Mutating a nanobody against a streptococcal PRD domain

A tyrosine on one of the target's helices lay at the heart of this site, with hydrophobic residues on one side and a histidine and arginines on the other. The target was a PRD domain-containing protein from Streptococcus, and the binder was a nanobody, numbered here sequentially along its chain. All structures and effects on binding were computed, not measured.

Target: MTQIVVCISEIVRLHFACDLEQDSFSFTRFITHLRYLAQRIVSGVSGGKNDAFLYEQAKTNYPKYFICTQKIVTYIKSSYAFELSLDEQVYLTIHIQRFRDNIDK

Starting binder: QVQLVESGGGVVQAGGSLRLSCAASGSILDDDTLAWYRQAPGNVRRLVAAIYSILDYTNYEDSVRGRFTISRDNAENTVSLQMNSLKPEDTAIYYCNVRPFLPGEEGGYDSWGQGTQVTVSS

The first step, L55W/E105Q, presumably made the binder inferior to the running best, then the starting design. In CDR2, L55 had rested against target L54, V90 and I94, while E105 in CDR3 had paired with target R40 and hydrogen-bonded to H33. No reliable pose emerged, so crowding by tryptophan and loss of the charge were both only possible causes.

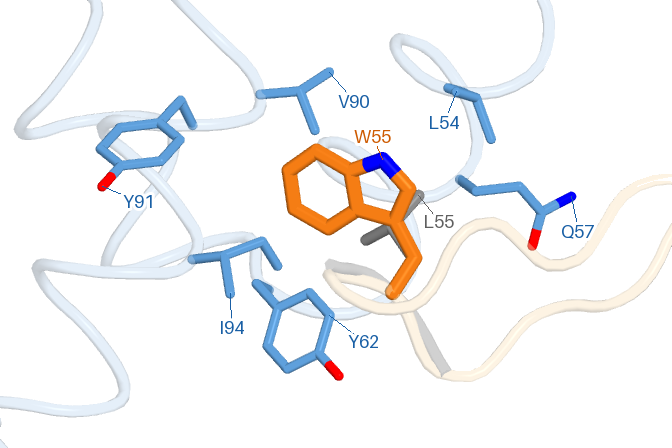
L55W overlaid on the earlier pose near target L54, V90 and I94, with the old side chain gray, the new one orange and target residues blue. In every panel, a dashed line is a polar contact in that particular model; the text follows the consensus of the predictions, so the two can differ.

For I54E/Y57M, the predicted bottom line was poorer binding. These CDR2 residues had touched the target, I54 at Y91 and I94, and Y57 at F53. The variant could not be placed with confidence, but a charge against that hydrophobic patch may have been costly.

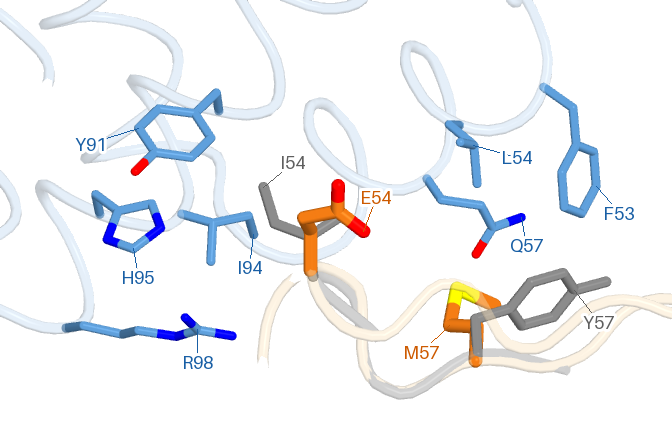
I54E/Y57M overlaid on the earlier pose near target F53, Y91 and I94.

Carrying Y52R/F101R, the binder was predicted to be impaired relative to the running best. Its Y52 had leaned on target L54, and F101 in CDR3 had nestled among target L54, D87, V90 and Y91. The pose became uncertain, perhaps because arginines suited this largely nonpolar surface poorly.

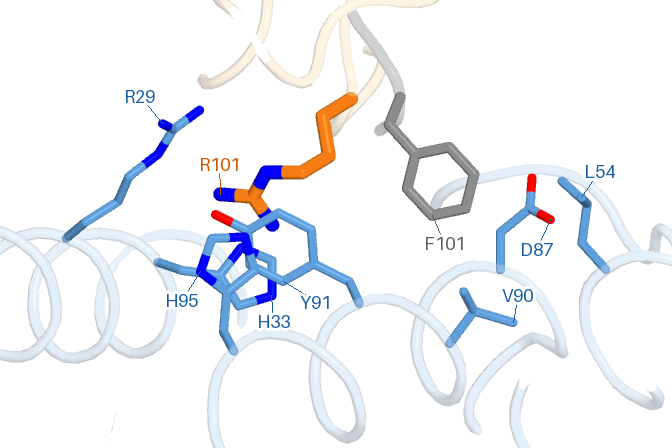
F101R overlaid on the earlier pose near target L54, D87, V90 and Y91.

Taking on L29S/Y57E brought a computed improvement in binding. In CDR1, L29 had made no lasting contact, whereas serine hydrogen-bonded to target R29. Binder position 57 moved from target F53 to Q57, and the binder's Y52 and N59 took up F53, while its L55 reached target Y62. Either mutation could have been responsible, and both were carried forward.

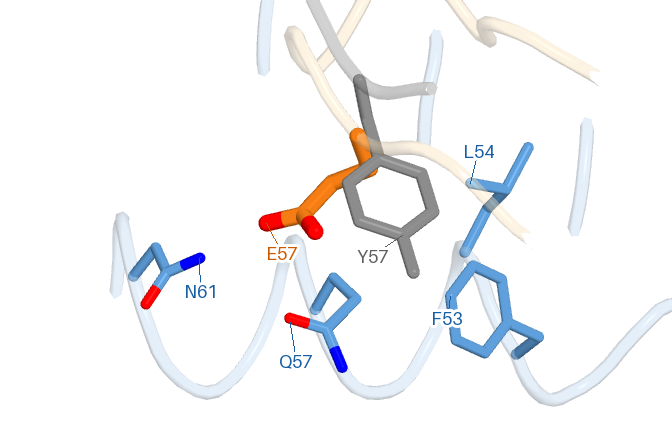
Y57E near target F53, Q57 and N61.

The E105M/E106P variant was expected to bind less tightly than the running best. Binder E105 had engaged target H33, Y36 and R40, while E106 had only grazed Y36. There was no dependable pose, but removing both acids presumably left R40 without a partner.

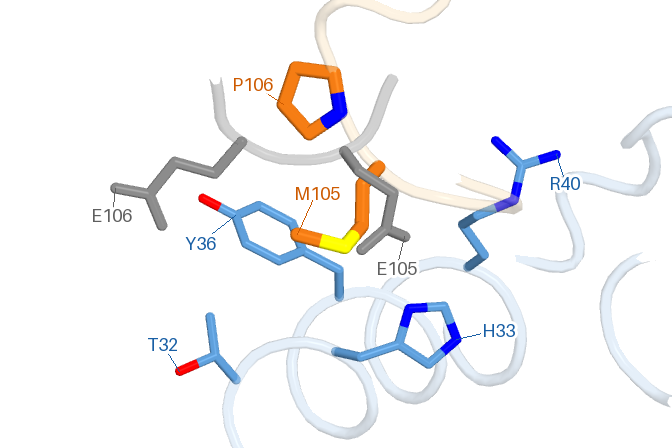
E105M/E106P near target H33, Y36 and R40.

D31P/F101M presumably made the binder superior to the running best. Proline in CDR1 gave up salt bridges to target R29 and R98 and a hydrogen bond to H95, lying against Y91 instead. Flexible methionine kept all four of the phenylalanine's neighbors, and binder Y52 gained a hydrogen bond to target D51, though a few other contacts lapsed. The contacts did not clearly explain the gain. Both mutations were kept.

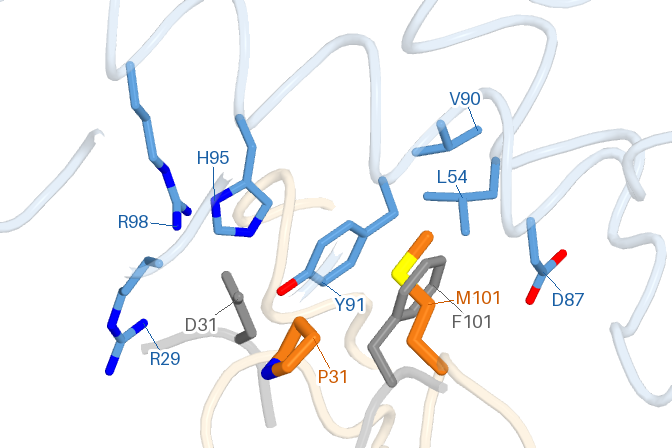
D31P/F101M near target R29, V90, Y91 and R98.

For E106P alone, the computed verdict was much poorer binding. In the running best, E106 now held the salt bridge to target R40 and the hydrogen bond to H33, and also touched Y36. Proline could form neither bond and would restrict the loop, which may explain why no convincing pose was found.

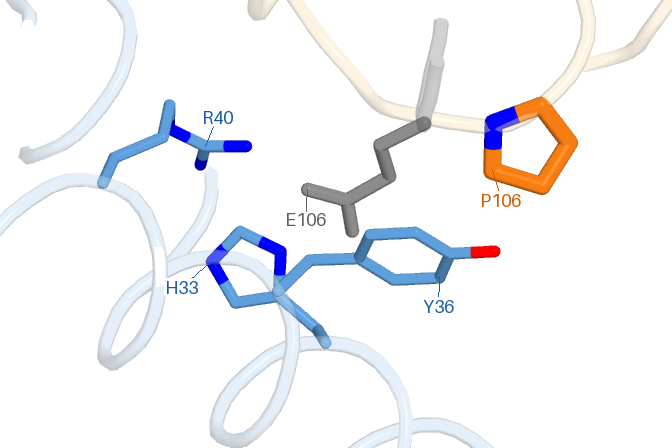
E106P overlaid on the earlier pose near target H33, Y36 and R40.

With D30F/P103K, the binder was modelled as severely impaired. Its D30 had paired with target R98, and P103 in CDR3 had sat against target R40, G47 and G48. The pose was unresolved, leaving a lost salt bridge and a lysine repelled by R40 as candidate causes.

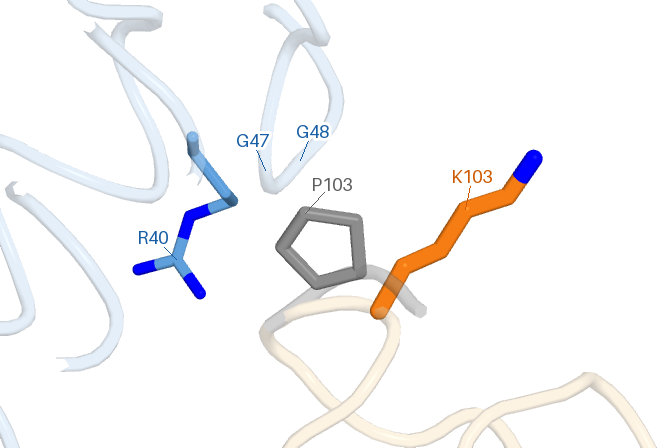
P103K near target R40, G47 and G48.

Adopting M101R led to a large predicted loss of binding. Methionine had fitted among target L54, D87, V90 and Y91. Arginine gave no trustworthy pose, suggesting that this site preferred a hydrophobic side chain despite the nearby acid.

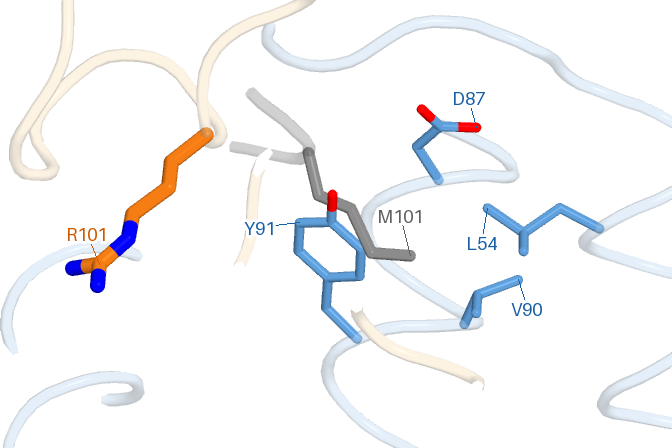
M101R near target L54, D87, V90 and Y91.

The N59D/P100F variant was expected to bind far less tightly than the running best. Binder N59 had lain on target F53, and P100 in CDR3 had just brushed target K49. No firm pose resulted. A charge beside the aromatic ring, or a loop reshaped without its proline, might have been to blame.

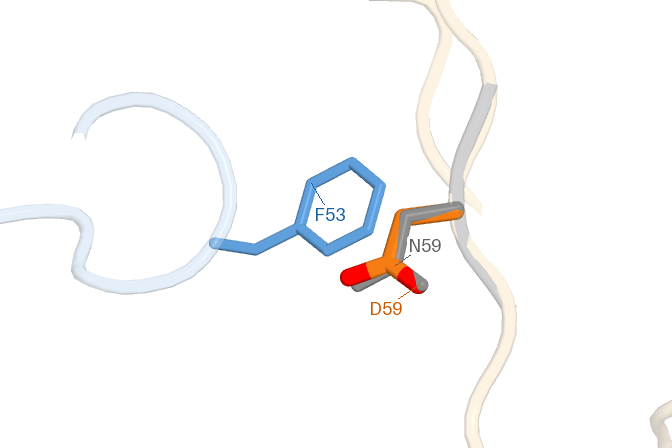
N59D overlaid on the earlier pose near target F53.

I54F/N59D presumably left the binder far inferior to the running best. Its I54 had fitted against target Y91 and I94, with a backbone hydrogen bond to R98, and N59 had touched target F53. The variant's placement was uncertain, and this step could not separate added bulk from added charge.

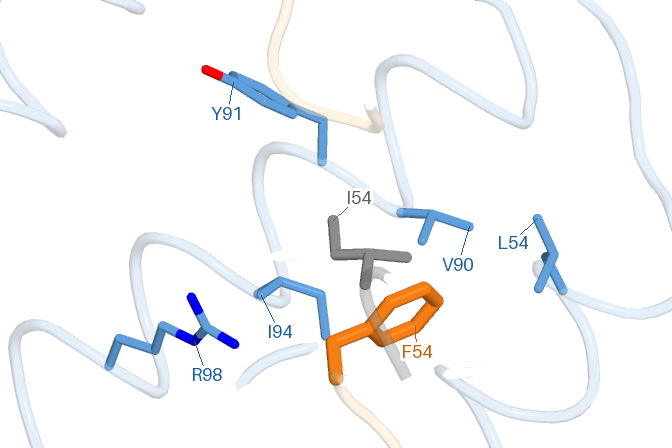
I54F near target Y91, I94 and R98.

The modelled bottom line on I54V/M101L was much poorer binding. Both original residues had met target Y91, from CDR2 and CDR3 respectively. Valine was shorter and leucine branched, and no credible pose remained. That such conservative changes cost so much hinted that shape mattered at one or both positions.

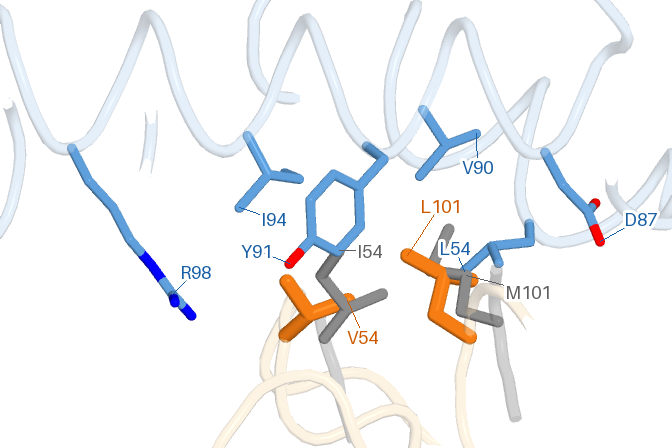
I54V/M101L near target V90, Y91 and I94.

Carrying P100R, the binder was greatly impaired in predicted binding. Proline's faint contact with target K49 hardly explained this, and the variant had no reliable pose. Arginine may have repelled K49, but losing proline's hold on the CDR3 shape would also fit the earlier result with phenylalanine.

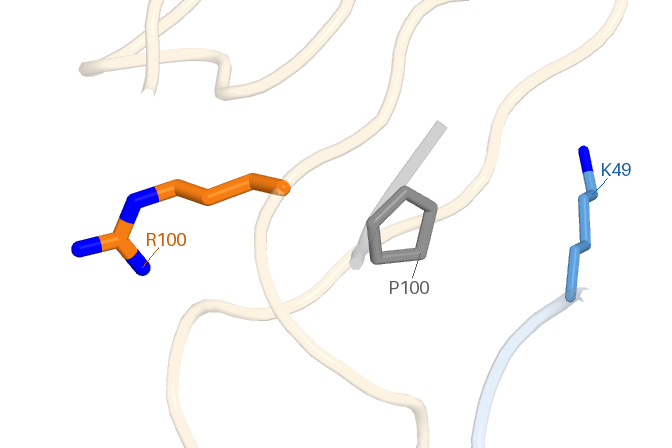
P100R near target K49.

On its own, I54F produced a large computed loss of binding. The pose was again uncertain, so the ring was enough to do the damage without N59D. The space beside target Y91 and I94 seemed to suit isoleucine closely, since variants with a larger, smaller or charged residue there had all fared worse.

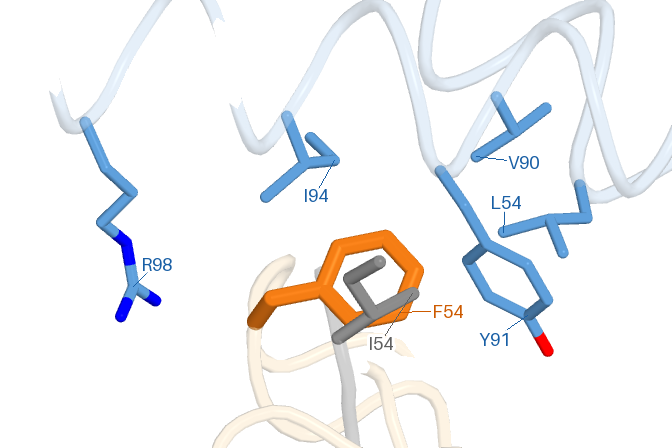
I54F near target V90, Y91 and I94.

The P31D variant was expected to bind more tightly than the running best. Aspartate traded proline's contact with target Y91 for the original salt bridges to R29 and R98 and the hydrogen bond to H95. Binder D30 also paired with target R29, and binder E57 hydrogen-bonded to target N61. This reversal was kept. It left F101M as the only difference from the L29S/Y57E design, so methionine earned the credit for the earlier gain.

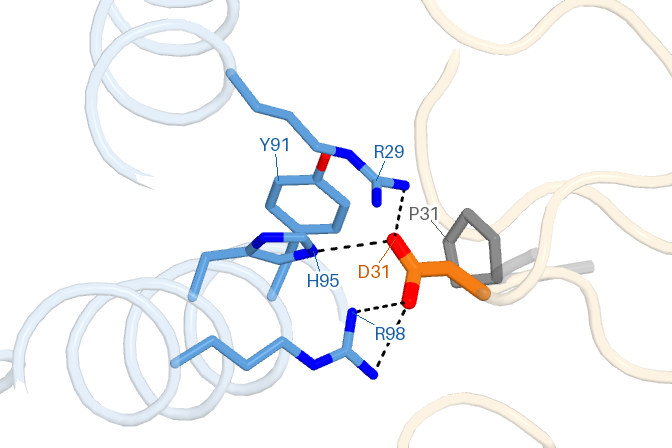
P31D near target R29, H95 and R98.

In this background, E105M/E106P presumably made the binder far inferior to the running best. Binder position 105 had no lasting contact before or after, but position 106 lost target H33, Y36 and R40. The binder's D30 and D31 also lost their salt bridges to target R29, while its L102 picked up target E88. As with E106P alone, losing that glutamate was the likely cause.

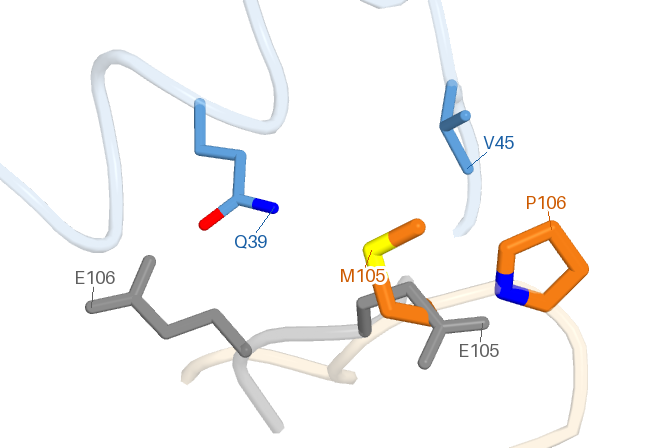
E105M/E106P near target Q39 and V45, with the old binder overlaid on the new pose.

The best design overall carried L29S/Y57E/F101M. It was predicted to bind far better than the start, with moderate confidence in its interface.

Final binder: QVQLVESGGGVVQAGGSLRLSCAASGSISDDDTLAWYRQAPGNVRRLVAAIYSILDETNYEDSVRGRFTISRDNAENTVSLQMNSLKPEDTAIYYCNVRPMLPGEEGGYDSWGQGTQVTVSS

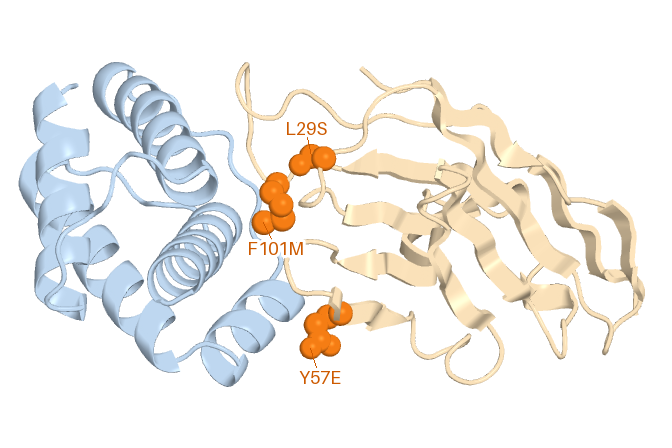
The final complex, with the target pale blue, the binder pale orange and side chains that differ from the start as orange spheres.

The predictions favored a close hydrophobic fit against target L54, V90, Y91 and I94, supplied by binder I54, L55 and M101, with methionine preferred to phenylalanine at 101. Around that core they favored acids: binder D31, alongside D30, facing target R29, H95 and R98, and E106 facing target H33 and R40. Binder Y52 and N59 covered target F53, and S29 and E57 helped as a pair. The clearest things to avoid were phenylalanine at binder position 54, arginine at 100 or 101, and proline in place of the acid at 31 or 106.